User: My target is a CheY response receiver: MATDPQDTAQVVIVDDEPFIRDAVVKLLACEGIAAVAAENGDECLDLLRKGFRGIILMDVMMPRRNGWQTIRAMADESLVAGNIISMLTSVDEPDEQMEGLQELVFDYITKPFDPSEMVATVRTYLGCLEQMRGGN

My starting minibinder is: SSAEDRREAIELLEELVDLASAGDSDNIIERLEDLKEEVIDRYDRVDDEDDPSEDVLDLLEFIIDLIDRAIEVAERRRRARQ

Structure prediction before any mutation:
Amino acid sequence: MATDPQDTAQVVIVDDEPFIRDAVVKLLACEGIAAVAAENGDECLDLLRKGFRGIILMDVMMPRRNGWQTIRAMADESLVAGNIISMLTSVDEPDEQMEGLQELVFDYITKPFDPSEMVATVRTYLGCLEQMRGGN
Amino acid sequence: SSAEDRREAIELLEELVDLASAGDSDNIIERLEDLKEEVIDRYDRVDDEDDPSEDVLDLLEFIIDLIDRAIEVAERRRRARQ
């Protein structure tokens, strides 16, 4: 049985802006989607180490460890499997730090993002995850 | 109706998410203050209905609180740039 609210979460939003984290989590909750927030890549990794698997909405630009560095750490620790990663990126961001990591990312969402499209995308990807897990 | 009020409140939350995702800009505080006024007006209209939904009023209050926190962050950043 689930003993930690994080064990039932379907989405993590990883962003260093506190009000965007709270707004996104609330919006997803209003749409029936359980979400948690991480302030940075280290918190995201901690959630994964504790067993979170789901949709990861990953901001690229974060201090100390950016989104790409976080994905690299996920790969090094074998924490990518079972997740769908969508990067939240600004238009025309340089991709040099992403070398070798593009195949791990499912989708890119350009900021400023359309909240309705974000919710629809998350719903679609949750369906994909359910099929990938085989239902049993 | 209560369902329509809820949908409209969610649309206001969506506007806040859109604003927040755009990042820091010179006019962000003005845009947040404009949105706050719109949310307060909506709260007052819902509150005046014959059978107002407590859940909708709570959502609108949550949005107002988020906007206030966003304004505080934006003001702090503007002062730091000076």

Where do they meet?

Reply: Binder helices 1 and 3 cover a mostly helical site. The target offers a nonpolar patch including Phe19, Ala23, Leu27, Phe113 and Pro115, bordered by charged Glu17, Asp22, Lys26 and Glu31. All structures and binding outcomes here are computed, not measured.

User: What about histidine in place of Leu59, which rests against target Lys26 and Cys30 from helix 3?

Reply: Predicted affinity is far lower, and no reliable binding arrangement emerges. A polar ring probably substitutes poorly for leucine against cysteine and lysine's hydrocarbon stem.

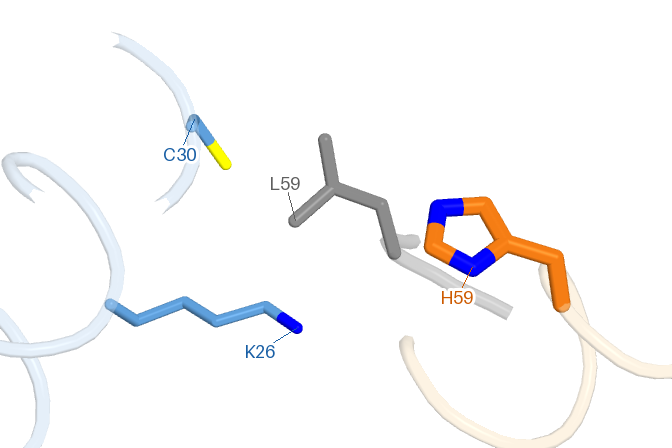
Histidine (orange) replaces Leu59 (gray) near target Lys26 and Cys30 (blue), with the variant overlaid on the earlier pose. Dashes in these pictures mark polar contacts in a single prediction; only those that persist from model to model count as bonds in the text.

User: And lysine in place of Phe62, with isoleucine in place of Ala70? These helix 3 residues touch target Lys26 and Phe19, respectively.

Reply: The pair is predicted to be very harmful, leaving the binder's placement uncertain. Lysine may repel target Lys26, or isoleucine may crowd target Phe19; their effects cannot be separated.

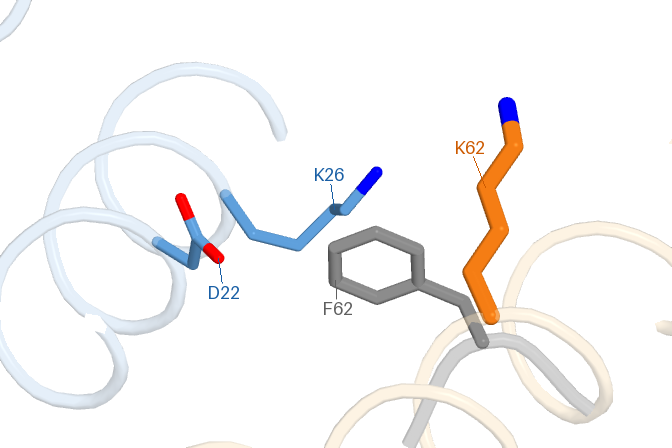
Lysine replaces Phe62 near target Asp22 and Lys26.

User: Ser21, on helix 1, touches target Pro112 and Phe113, hydrogen bonding to the latter's backbone. What about alanine in its place?

Reply: That is predicted to diminish binding sharply. The complex is too uncertain to read, but alanine lacks serine's hydroxyl, which plausibly helps anchor the binder to this loop.

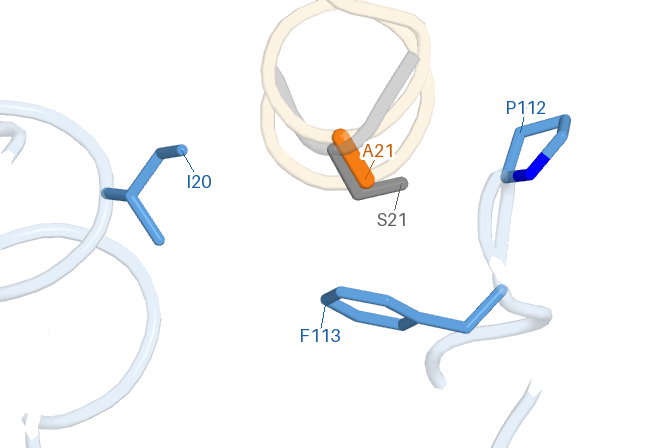
Alanine replaces Ser21 near target Ile20, Pro112 and Phe113.

User: How about phenylalanine in place of Leu66, which meets target Asp22 and Ala23 from helix 3?

Reply: Predicted affinity is much lower, with no dependable placement. The ring may be too bulky so close to the target helix. The starting sequence remains the working design.

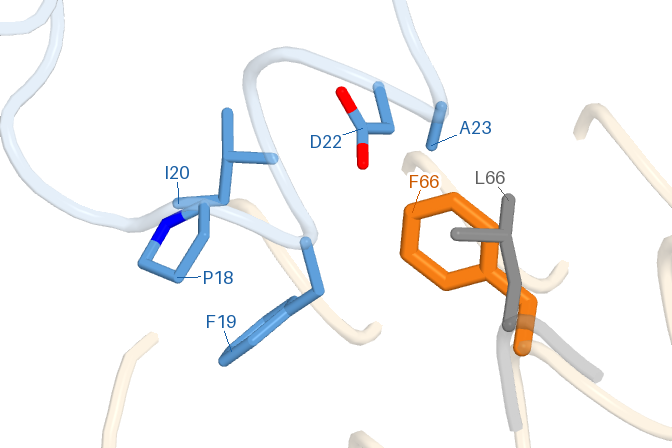
Phenylalanine replaces Leu66 near target Phe19, Asp22 and Ala23.

User: And alanine in place of Asp18, on helix 1 against target Pro115?

Reply: This mutation is predicted to be helpful and enters the working design. Alanine keeps the contact, probably sparing the cost of stripping water from a charge beside nonpolar proline. It also favors helices.

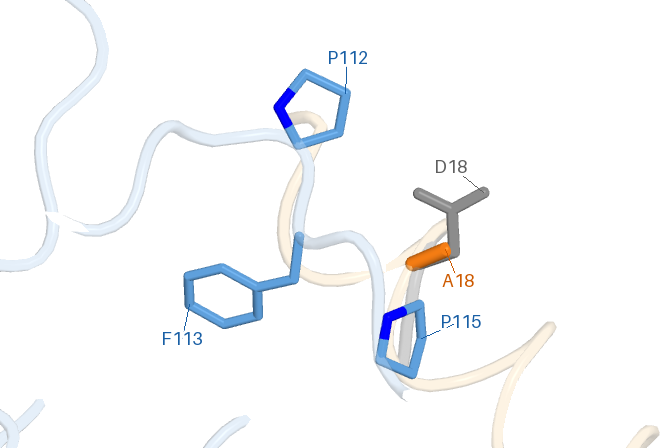
Alanine replaces Asp18 near target Pro112, Phe113 and Pro115.

User: What about glycine in place of Ala20, which touches target Phe19, plus lysine in place of Arg77, which forms a salt bridge with target Glu17?

Reply: Together they are predicted to be harmless, without benefit, so neither is kept. Glycine only grazes target Phe19 and Ile20, and lysine hardly reaches target Glu17. These thinner contacts do not explain the unchanged result.

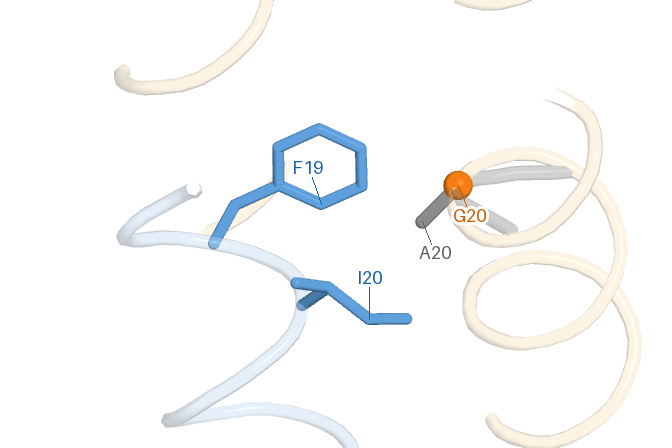
Glycine replaces Ala20 near target Phe19 and Ile20.

User: Glu14, on helix 1, lies against target Leu27 and Pro115, near the similarly charged Glu31. What does phenylalanine do in its place?

Reply: It is predicted to diminish binding. The ring reaches target Ala23, Val24, Leu27, Phe113 and Pro115, but binder Leu13 loses target Lys26 and Leu27, while binder Ile10 shifts from target Cys30 to Leu27 and Pro115. Accommodating the ring apparently disrupts neighboring packing.

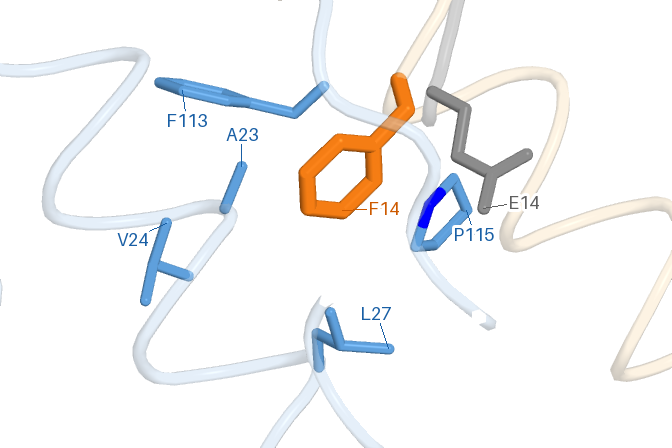
Phenylalanine replaces Glu14 near target Leu27, Phe113 and Pro115, with the old binder overlaid on the new pose.

User: And aspartate in place of Phe62, which leans on target Lys26?

Reply: Predicted affinity is higher, and the working design now carries Ala18 and Asp62. Aspartate still lies against that lysine and adds a salt bridge, the likely source of the gain. Packing also shifts: binder Leu16 gains target Ala23, and binder Leu66 trades target Phe19 and Ala23 for Lys26.

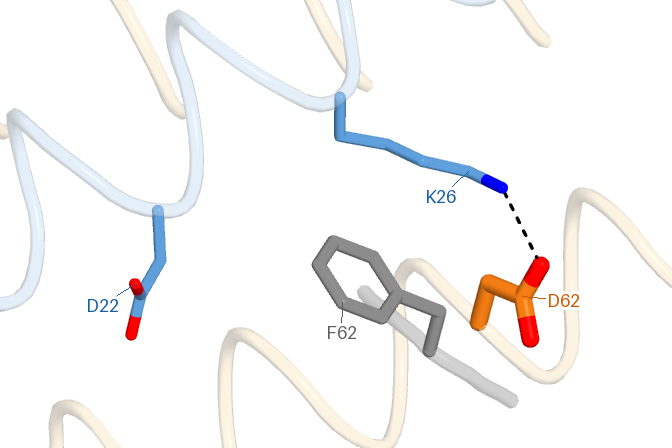
Aspartate replaces Phe62 near target Asp22 and Lys26.

User: What about tyrosine in place of Arg69, helix 3's salt bridge partner for target Asp22?

Reply: Predicted affinity is about the same, so arginine stays. Tyrosine settles against target Pro18 and Phe19, perhaps making up for the lost bridge with nonpolar contact.

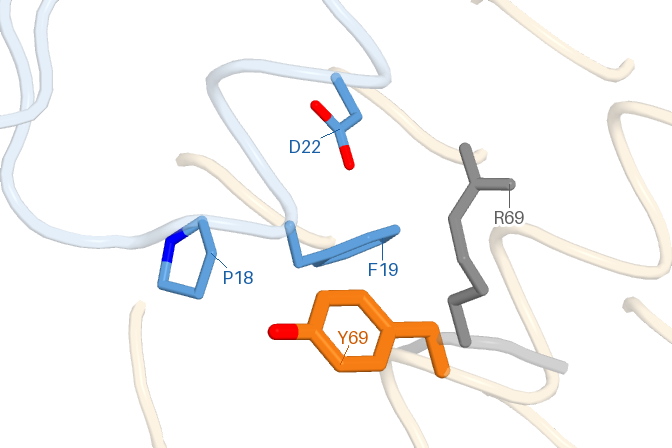
Tyrosine replaces Arg69 near target Pro18, Phe19 and Asp22.

User: How about phenylalanine in place of Ser21 and threonine in place of Leu66? Serine meets target Pro112 and Phe113; leucine now touches target Asp22 and Lys26.

Reply: This design has lower predicted affinity. Phenylalanine contacts target Ile20, Val24, Leu88, Lys111 and Phe113 but loses the backbone hydrogen bond, while threonine touches target Phe19 instead of leucine's partners. Either loss could outweigh the added packing.

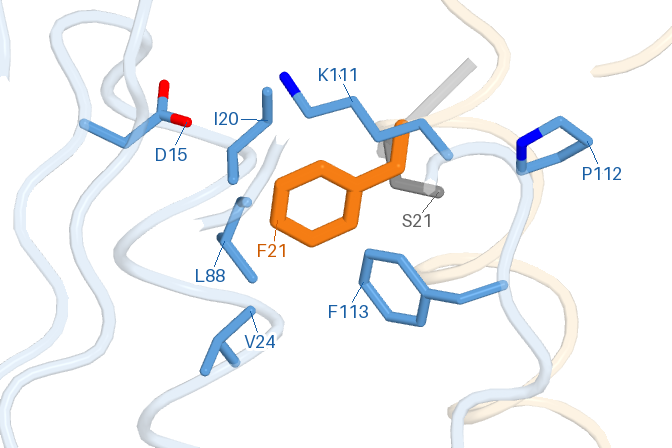
Phenylalanine replaces Ser21 near target Ile20, Val24, Leu88, Lys111 and Phe113.

User: On helix 1, Leu13 touches target Lys26 and Leu27, and binder Ala22 touches target Pro112. What about glycine in place of Leu13 with leucine in place of Ala22?

Reply: The combination is predicted to be severely harmful, and no trustworthy complex results. Glycine removes a packing side chain and may loosen the helix, although the larger leucine could also crowd the target loop.

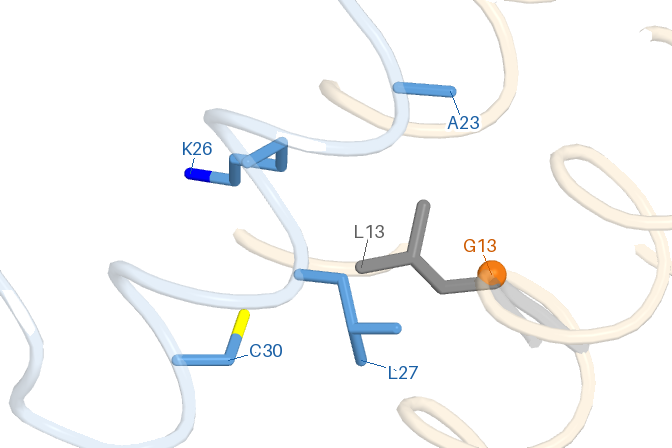
Glycine replaces Leu13 near target Lys26 and Leu27, with the variant overlaid on the earlier pose.

User: And glutamine in place of Arg77, which pairs with target Glu17 from helix 3?

Reply: It is predicted to be harmless but no better, and is not kept. A hydrogen bond to the same glutamate replaces the salt bridge, suggesting that charge is dispensable here.

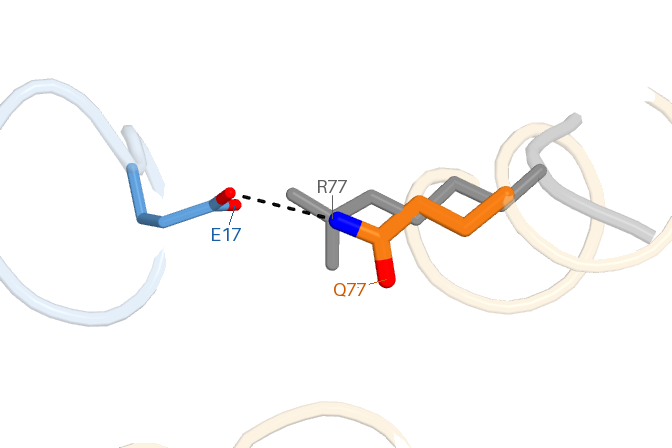
Glutamine replaces Arg77 near target Glu17, with the old binder overlaid on the new pose.

User: What about lysine in place of Leu16, on helix 1 against target Ala23?

Reply: Predicted affinity is far lower. Lysine merely brushes target Phe19 and Ala23. That small contact change hardly explains the drop; burying a charge or disturbing the binder's own core might.

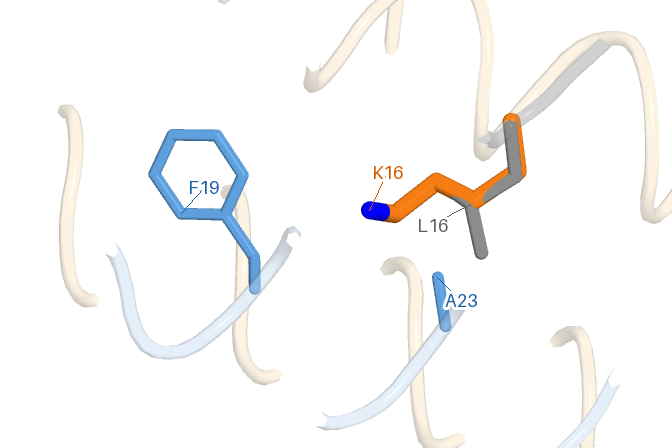
Lysine replaces Leu16 near target Phe19 and Ala23.

User: How about lysine in place of Glu14 and tyrosine in place of Leu32? The glutamate touches target Leu27 and Pro115 near Glu31; the leucine, on helix 2, has no consistent target contact.

Reply: The pair is predicted to boost binding, and both join the working design. Lysine preserves the packing, forms a salt bridge with target Glu31 and hydrogen bonds to target Ser116. Tyrosine only skims target Phe19. Turning repulsion into attraction is a plausible reason, but neither mutation is assessed alone.

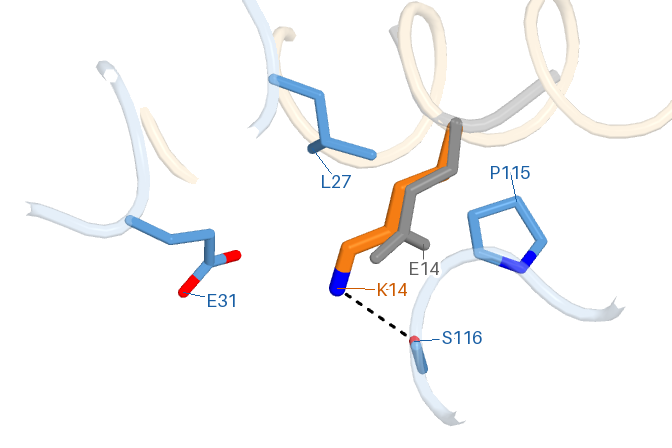
Lysine replaces Glu14 near target Leu27, Glu31, Pro115 and Ser116.

User: And phenylalanine in place of Leu13 with glutamate in place of Arg69? Leucine meets target Lys26 and Leu27; arginine touches target Phe19 and pairs with Asp22.

Reply: They are predicted to diminish binding greatly, leaving the interface unresolved. The ring may not fit leucine's space, and glutamate may repel target Asp22. Either or both could be responsible.

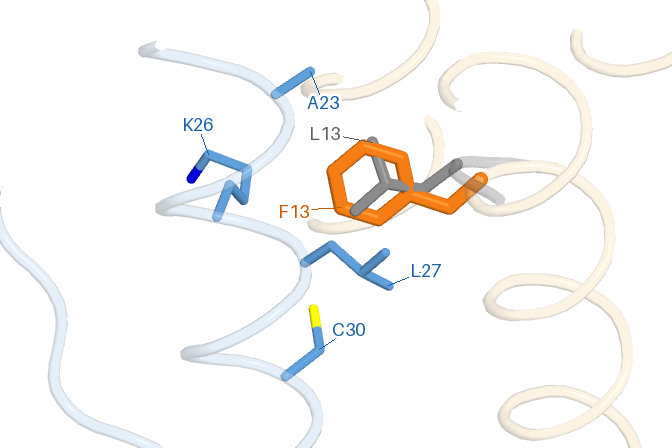
Phenylalanine replaces Leu13 near target Ala23, Lys26, Leu27 and Cys30.

User: What about aspartate in place of Ser21, the hydrogen bond partner of target Phe113's backbone?

Reply: It is predicted to be harmful. Aspartate retains a backbone hydrogen bond and adds a salt bridge to target Lys111, but binder Arg69 loses target Phe19 and binder Val73 loses target Glu17. Fitting a charge here may cost more than the bridge returns.

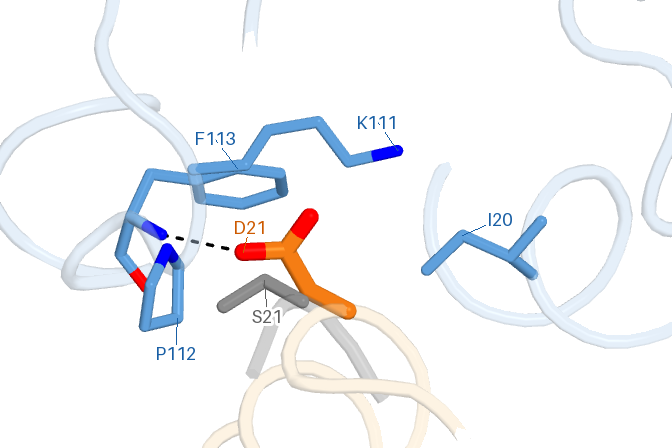
Aspartate replaces Ser21 near target Lys111, Pro112 and Phe113.

User: And lysine in place of Val17 with tryptophan in place of Tyr32? Valine nestles among target Ala23, Phe113 and Pro115; tyrosine grazes target Phe19.

Reply: Predicted affinity is much lower, with no convincing placement. A charge in that nonpolar hollow is probably costly, though tryptophan's bulk may contribute.

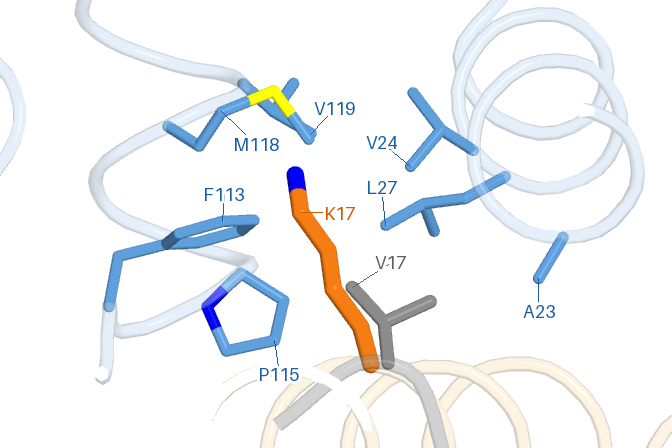
Lysine replaces Val17 near target Ala23, Phe113 and Pro115, with the variant overlaid on the earlier pose.

User: Which design ranks best overall?

Reply: The one carrying Lys14, Ala18, Tyr32 and Asp62. Its predicted affinity is far higher than the starting design's, and its interface is confidently modelled.

Its sequence is: SSAEDRREAIELLKELVALASAGDSDNIIERYEDLKEEVIDRYDRVDDEDDPSEDVLDLLEDIIDLIDRAIEVAERRRRARQ

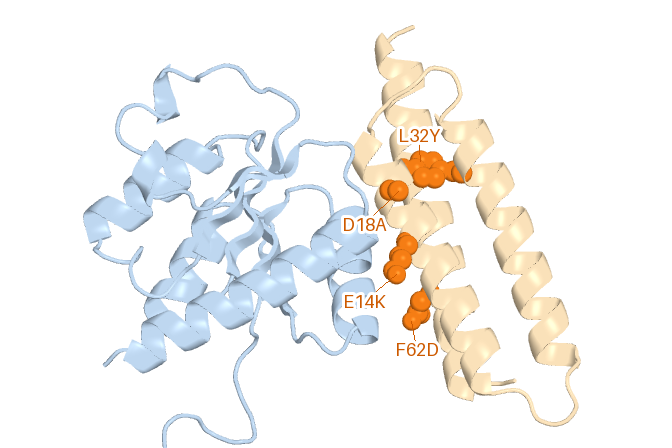
The whole final complex shows the target in pale blue and the binder in pale orange, with side chains that differ from the start as orange spheres.

User: What does this target want from a binder?

Reply: The predictions favor a compact nonpolar center on the binder: Leu13, Leu16, Val17 and Ala18 on helix 1, with Leu59 and Leu66 on helix 3, though Leu13 and Val17 are changed only in paired mutations. At binder position 21, they favor small, neutral serine bonding to the backbone of target Phe113.

Around that center, they favor complementary charges: Asp62 facing target Lys26 and probably Lys14 facing target Glu31. Binder positions 69 and 77 are more forgiving, accepting tyrosine and glutamine, respectively.

Designs with central charges, aromatic rings in tight spaces or like charges facing each other tend to have lower predicted affinity. Extra contacts appear to offer little when they displace packing or a hydrogen bond already in place.